# Shaping a helical minibinder to a HicB-like antitoxin

How can a binder cover nonpolar side chains while accommodating the charges beside them? This site on the HicB-like antitoxin domain-containing protein from Eubacteriales sets valine, tryptophan and methionine among many glutamates, and its partner is an 84-residue minibinder. All structures and binding outcomes here are computed rather than measured.

Target sequence: MKFFYPVIVTKKEEGYYAEFPDLEMCTAKGETLDDVLENAREVAYTWIDTELQEDDPQLPASSDKADLQAEAGPDQDVREILITYRMMDGWEE

Starting binder: SSLKDELKEILNEYIRKVIKAIRKLIRYIYIATIDFLSAIGGKKASKGNKEEYKAAIEKAFKKFVEDVIRATKEYFNKLKAALN

In silico complex, binder last:
């Protein structure tokens, strides 16, 4: 299964900080943009995986990237993160 | 439905909410730990890295306590209503 969630990336003096507005308490840090985006994907995967293990999973709706980008500050960039979650590949036919 | 069935459902809902709060706490601790390990990149943790990790853990526990308090208040209110 594939999930898309926007992440707000903030450039700071000490590196990059990423926060998912739709995934509660889901954040990441990295020294470079590539690092923080990879780390963000990892923590988002964990968030989704642990939610999907619940008896009644409640995956949040994704915020609109354009809406988030419109409100972003000059040191912030909004990126769409693709999370590829292990699909149930049962017998297909 | 009988009062017995209603009270059982109110209790079951409360138990489910508390169990969910515990599972969320574990998730937030796990995510905070992954983020911390990623930030240090196999190097020694700085004082700043350690303080951020502690803050993330404290925030997770604060959220947990808030969730349990809310669930407990909801349980009590539903119990009170059912007994009237």
């Amino acid at each position: 299964m594939k999930f898309f969630y926007p992440v707000i990336v903030t450039k700071k003096e000490e590196g990059y900080y990423a926060e998912f507005p739709d995934l509660e308490m889901c954040t990441a840090k990295g020294e470079t943009l590539d690092d923080v985006l990879e780390n963000a994907r990892e923590v988002a995967y964990t968030w989704i995986d642990t939610e999907l293990q619940e008896d009644d999973p409640q995956l949040p709706a994704s915020s609109d990237k354009a809406d988030l980008q419109a409100e972003a500050g000059p040191d912030q960039d909004v990126r769409e993160i693709l999370i590829t979650y292990r699909m149930m590949d049962g017998w297909e036919e | 439905s009988s009062l017995k069935d209603e009270l059982k459902e109110i209790l079951n809902e409360y138990i489910r909410k508390v169990i969910k709060a515990i599972r969320k706490l574990i998730r937030y601790i796990y995510i905070a730990t992954i983020d911390f390990l990623s930030a240090i990149g196999g190097k020694k943790a700085s004082k700043g890295n350690k303080e951020e990790y502690k803050a993330a853990i404290e925030k997770a526990f604060k959220k947990f306590v808030e969730d349990v308090i809310r669930a407990t208040k909801e349980y009590f209110n539903k119990l009170k209503a059912a007994l009237n």

Each variant is built on and compared with the incumbent, the best design so far. Substitutions are always in the binder.

## 1. Ile31 to Phe

Ile31, in the binder's first helix, rests against target Val43, Thr46 and Trp47. Changing it to Phe is predicted to decrease affinity sharply. No reliable bound arrangement emerges, perhaps because the ring is too large for the space.

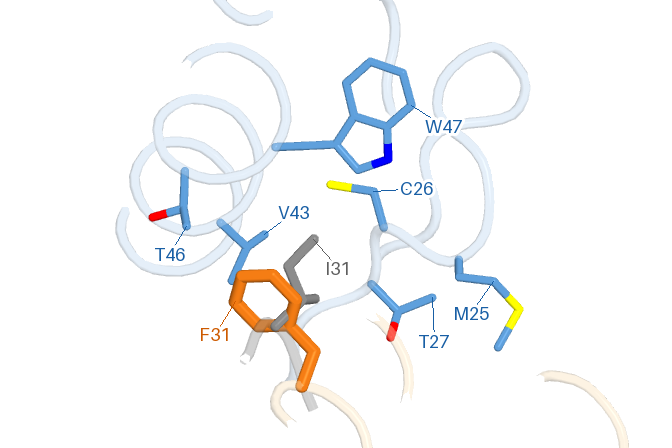
Ile31 to Phe near target Val43, Thr46 and Trp47, with the old side chain gray, the new one orange and target residues blue. The close-ups each come from a single predicted structure, whose polar contacts are dashed; the text goes by what most predictions agree on, which may be fewer bonds.

## 2. Arg27 to Gln

Arg27, one turn earlier, lies against target Trp47, hydrogen-bonds to Thr50 and forms a salt bridge with Glu51. The Gln variant shows reduced predicted binding. Its placement is uncertain, but Gln plausibly gives up the charge pair without offering much nonpolar surface in return.

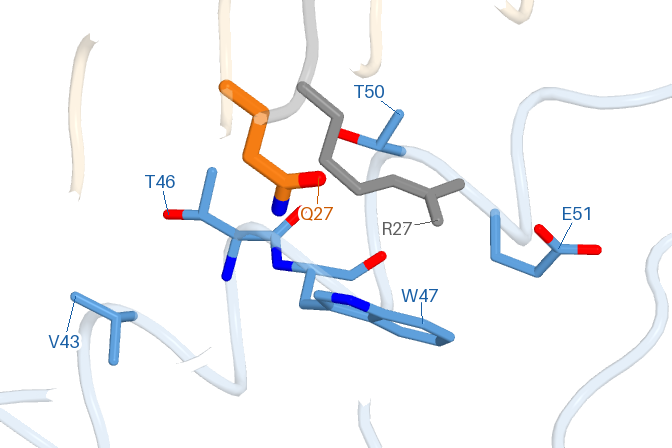
Arg27 to Gln beside target Trp47, Thr50 and Glu51.

## 3. Tyr28 to Thr and Lys43 to Glu

First-helix Tyr28 contacts target Met25 and hydrogen-bonds to Glu24, while the binder's loop residue Lys43 grazes target Glu31. Swap in Thr and Glu, and the binder is expected to end up much weaker. The complex cannot be modelled with confidence; lost ring packing or charge repulsion could be responsible.

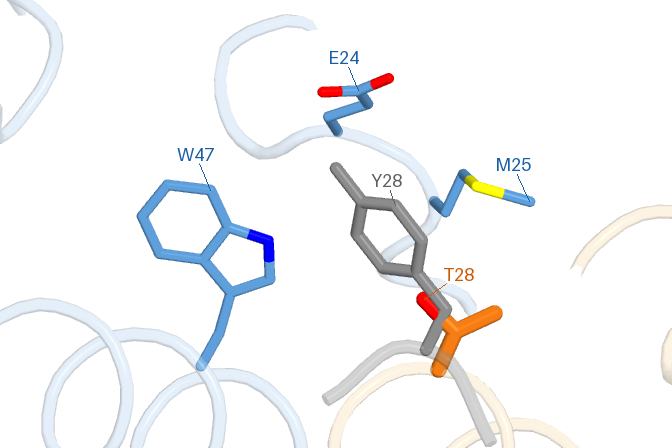
Tyr28 to Thr with target Glu24, Met25 and Trp47.

## 4. Tyr28 to Trp

Here only Tyr28, the partner of target Glu24 and Met25, changes. Trp greatly decreases computed affinity and leaves the binding geometry unresolved. An aromatic ring alone seems insufficient, so tyrosine's size or hydroxyl may matter.

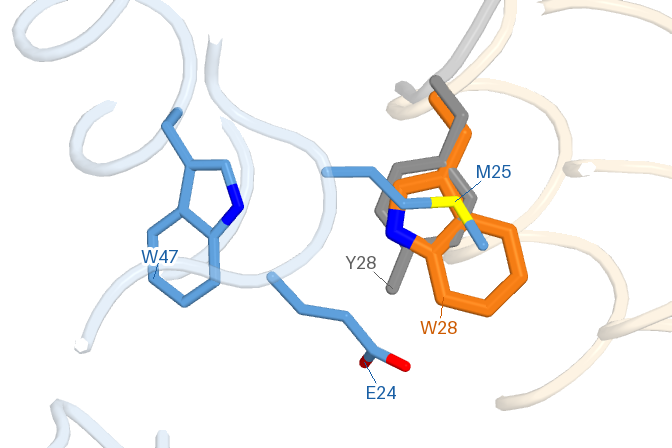
Tyr28 to Trp with target Glu24, Met25 and Trp47.

## 5. Ile34 to Asp and Ala60 to Phe

First-helix Ile34 sits against target Glu42, Val43 and Thr46, and second-helix Ala60 just reaches target Met25. This variant shows reduced binding in the prediction, with no dependable structure. Asp may repel target Glu42, or Phe may crowd Met25.

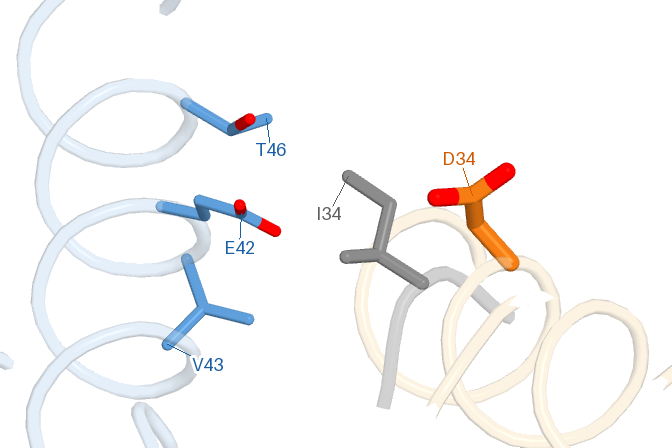
Ile34 to Asp facing target Glu42, Val43 and Thr46.

## 6. Arg27 to Tyr and Asp35 to Leu

Arg27 engages target Trp47, Thr50 and Glu51. Asp35, on the same binder helix, touches target Ala28 and holds Lys29 through a salt bridge and a backbone hydrogen bond. With Tyr and Leu in place, the modelled binder ends up far weaker. Its contacts are uncertain, but neither salt bridge can survive, and Leu's side chain cannot hydrogen-bond.

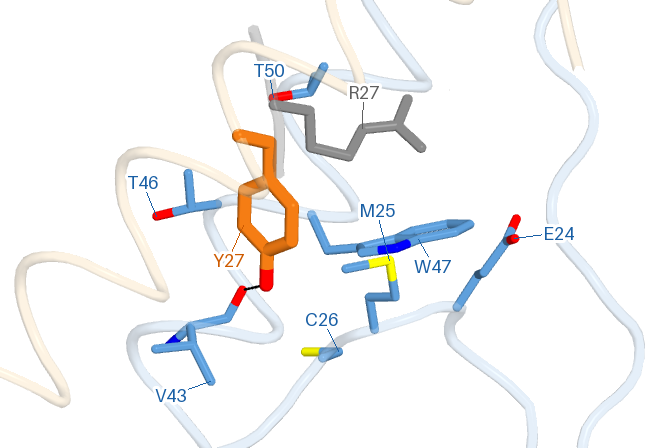
Arg27 to Tyr near target Thr46, Trp47 and Thr50.

## 7. Ile34 to Lys

Ile34 offers only hydrocarbon to target Glu42, Val43 and Thr46. The change to Lys greatly increases predicted affinity, and this variant becomes the incumbent.

Lys34 forms a salt bridge with target Glu42 while lying against Asn39 and Val43. A nonpolar stem with a positive tip probably suits this boundary between greasy and acidic surface. Neighbors adjust too: binder Ile31 trades target Thr46 for Cys26, binder Asp35 gains a hydrogen bond to target Thr27, and binder Arg27 loses some packing.

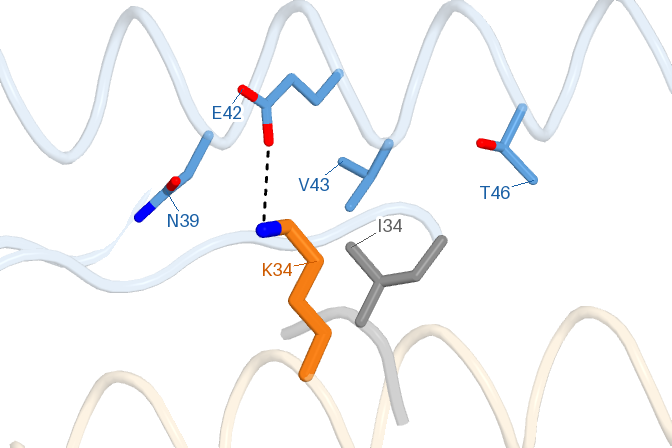
Ile34 to Lys among target Asn39, Glu42, Val43 and Thr46.

## 8. Ile31 to Thr and Ala60 to Leu

Ile31 now nestles against target Cys26 and Val43, while Ala60 skims target Met25. The variant shows severely reduced computed binding and no trustworthy placement. Smaller, polar Thr may fill the space poorly, although Leu could share the blame.

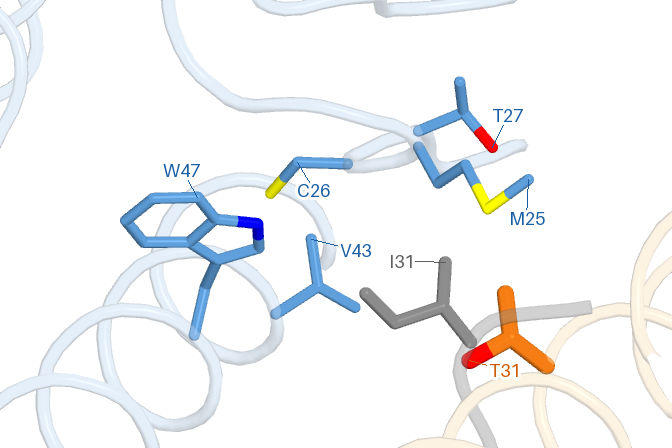
Ile31 to Thr near target Cys26, Val43 and Trp47.

## 9. Tyr30 to Val and Ser38 to Trp

On the first helix, Tyr30 leans on target Thr46 and Ser38 on target Lys29. Swap in Val and Trp, and the prediction is a weaker binder.

Trp38 reaches target Ala28, Asn39, Glu42 and Val43, but Val30 hardly meets Thr46, and binder Lys34 and Asp35 both lose packing. The large ring may gain its contacts at its neighbors' expense, though the shorter Val could also explain the decline.

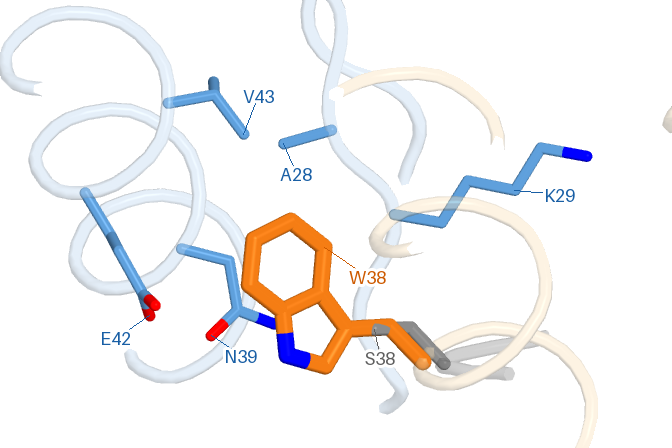
Ser38 to Trp among target Ala28, Lys29, Asn39, Glu42 and Val43.

## 10. Asp35 to Asn

Asp35 hydrogen-bonds to target Thr27 and lies along Ala28 and Lys29. The change to Asn decreases modelled affinity. Asn keeps that bond and adds one to the Thr27 backbone, but loses contact with target Lys29. That loss may outweigh the extra bond.

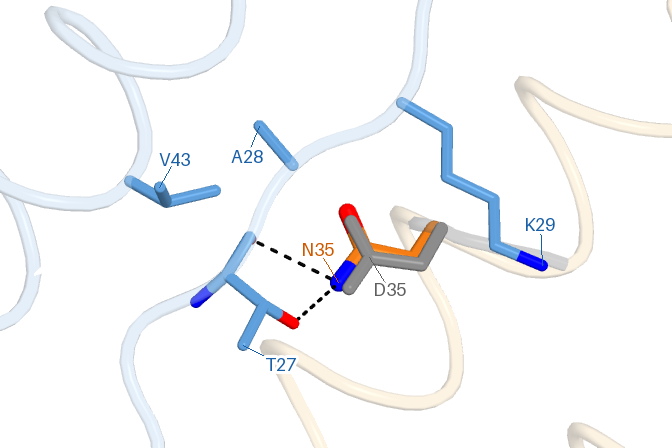
Asp35 to Asn beside target Thr27, Ala28 and Lys29.

## 11. Tyr30 to Phe and Ile31 to Leu

Tyr30 touches target Thr46, and Ile31 touches target Cys26 and Val43. The variant shows greatly reduced predicted binding. No credible complex is available to explain it. Leu's different branching may fit badly, or the Tyr hydroxyl may be missed.

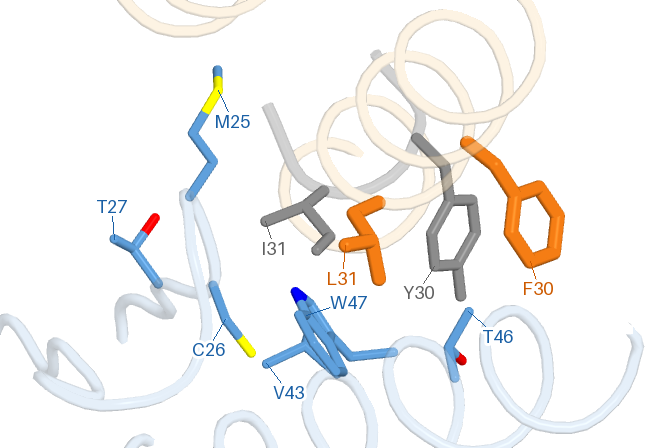
Tyr30 to Phe and Ile31 to Leu near target Cys26, Val43 and Thr46.

## 12. Ile31 to Phe and Asp35 to Glu

Ile31 meets target Cys26 and Val43, while Asp35 follows the target strand from Thr27 to Lys29. Put in Phe and Glu, and the binder is computed to end up much weaker, with no settled position. Phe was already unfavorable alone in the starting design, so it may account for this without any effect from Glu.

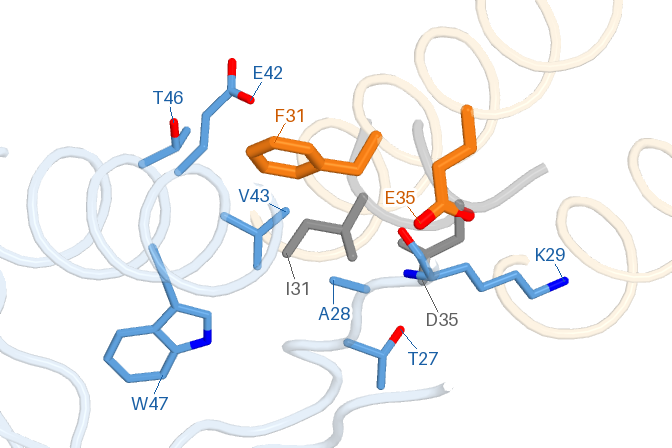
Ile31 to Phe and Asp35 to Glu near target Thr27, Lys29, Val43 and Trp47.

## 13. Lys20 to Arg and Gly48 to Lys

First-helix Lys20 pairs with target Glu51 and Asp56 and touches Glu54; second-helix Gly48 has no lasting contact. Together, the changes increase predicted affinity, and both pass into the incumbent.

Arg20 bridges target Glu51 and Glu54, and Lys48 forms a new salt bridge with target Glu14. Both place positive charge by acidic side chains, so either or both could supply the gain.

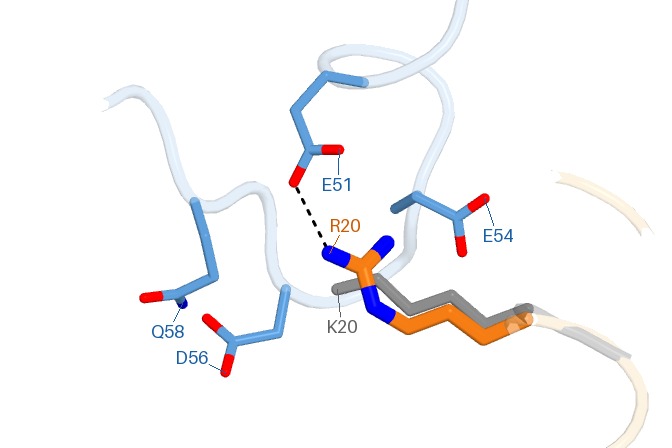
Lys20 to Arg with target Glu51, Glu54 and Asp56.

## 14. Lys63 to Leu

Second-helix Lys63 forms a salt bridge with target Glu24 and rests on Met25. The Leu variant shows essentially unchanged computed binding, so Lys stays. Leu contacts both target residues, and its nonpolar packing may offset the lost charge pair.

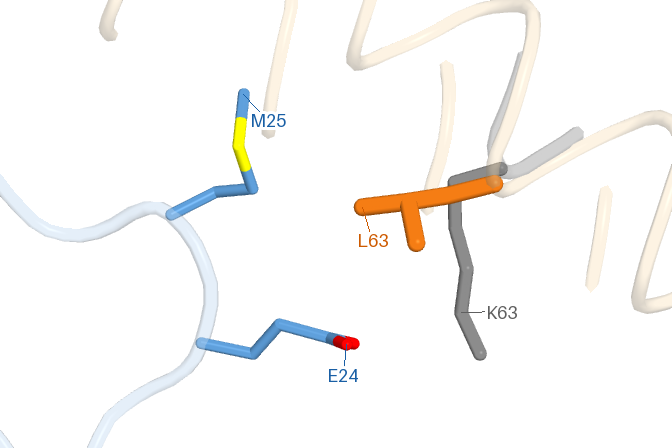
Lys63 to Leu beside target Glu24 and Met25.

## 15. Arg27 to Leu and Ser38 to Val

Arg27 touches target Trp47, hydrogen-bonds to Thr50 and pairs with Glu51; Ser38 contacts target Lys29. Swap in Leu and Val, and the binder is predicted to end up stronger, becoming the incumbent.

Leu27 settles against target Thr46, Trp47 and Thr50, and Val38 keeps the Lys29 contact. Binder Asp35 also regains its hydrogen bond to the target Lys29 backbone. Compact, nonpolar Leu may suit this patch better than polar Gln or bulky Tyr, but its contribution cannot be separated from Val's.

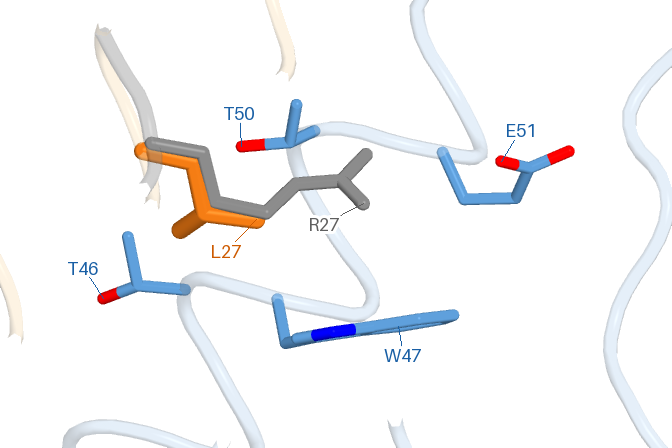
Arg27 to Leu with target Thr46, Trp47, Thr50 and Glu51.

## 16. Asp35 to Asn and Val38 to Glu

Asp35 hydrogen-bonds to target Thr27 and the backbone of Lys29, a residue Val38 also touches. These changes do not appreciably alter predicted affinity, and the incumbent stays.

Asn35 bonds to the backbone of both target residues. Glu38 contacts target Lys29 and Gly30 and hydrogen-bonds to Asn39, but approaches the target's own Asp35, so gains and repulsion may cancel. Unlike in variant 10, Asn keeps hold of Lys29, which may explain why it is tolerated here.

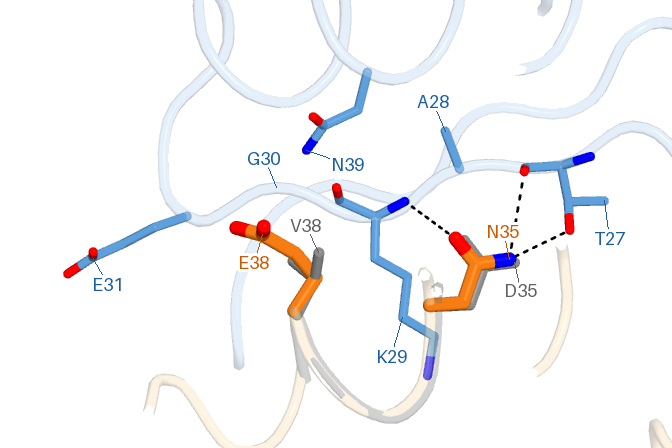
Asp35 to Asn and Val38 to Glu near target Thr27, Lys29, Gly30 and Asn39.

## What the target asks of a binder

The best design is variant 15, predicted to bind far better than the start. It carries Lys20 to Arg, Arg27 to Leu, Ile34 to Lys, Ser38 to Val and Gly48 to Lys.

Final binder: SSLKDELKEILNEYIRKVIRAIRKLILYIYIATKDFLVAIGGKKASKKNKEEYKAAIEKAFKKFVEDVIRATKEYFNKLKAALN

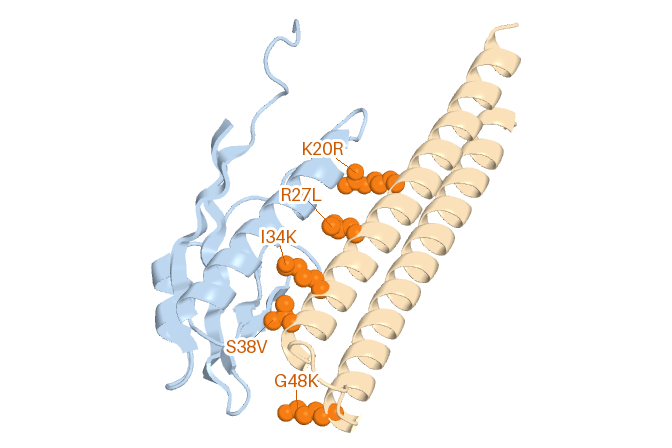
The final complex, with the target pale blue, the binder pale orange and side chains that differ from the start as orange spheres.

The predictions favor a first helix with a closely fitted nonpolar center: Ile31 against target Cys26 and Val43, Leu27 against Trp47, and Tyr28 and Tyr30 against target Met25 and Thr46 respectively. Beside it, binder Asp35 supplies hydrogen bonds to the target strand, and Val38 adds packing.

Around this center, they favor positive side chains facing target glutamates. Lys34 opposite Glu42 has the clearest support, while Arg20 near Glu51 and Glu54 and Lys48 near Glu14 are supported only as a pair. Binder position 63 accepts either Lys or Leu.

The predictions argue against reshaping Ile31 or Tyr28, placing Gln at position 27, or losing the contact between position 35 and target Lys29. Asp at 34 and Trp at 38 also look unfavorable, though each appears only alongside another substitution.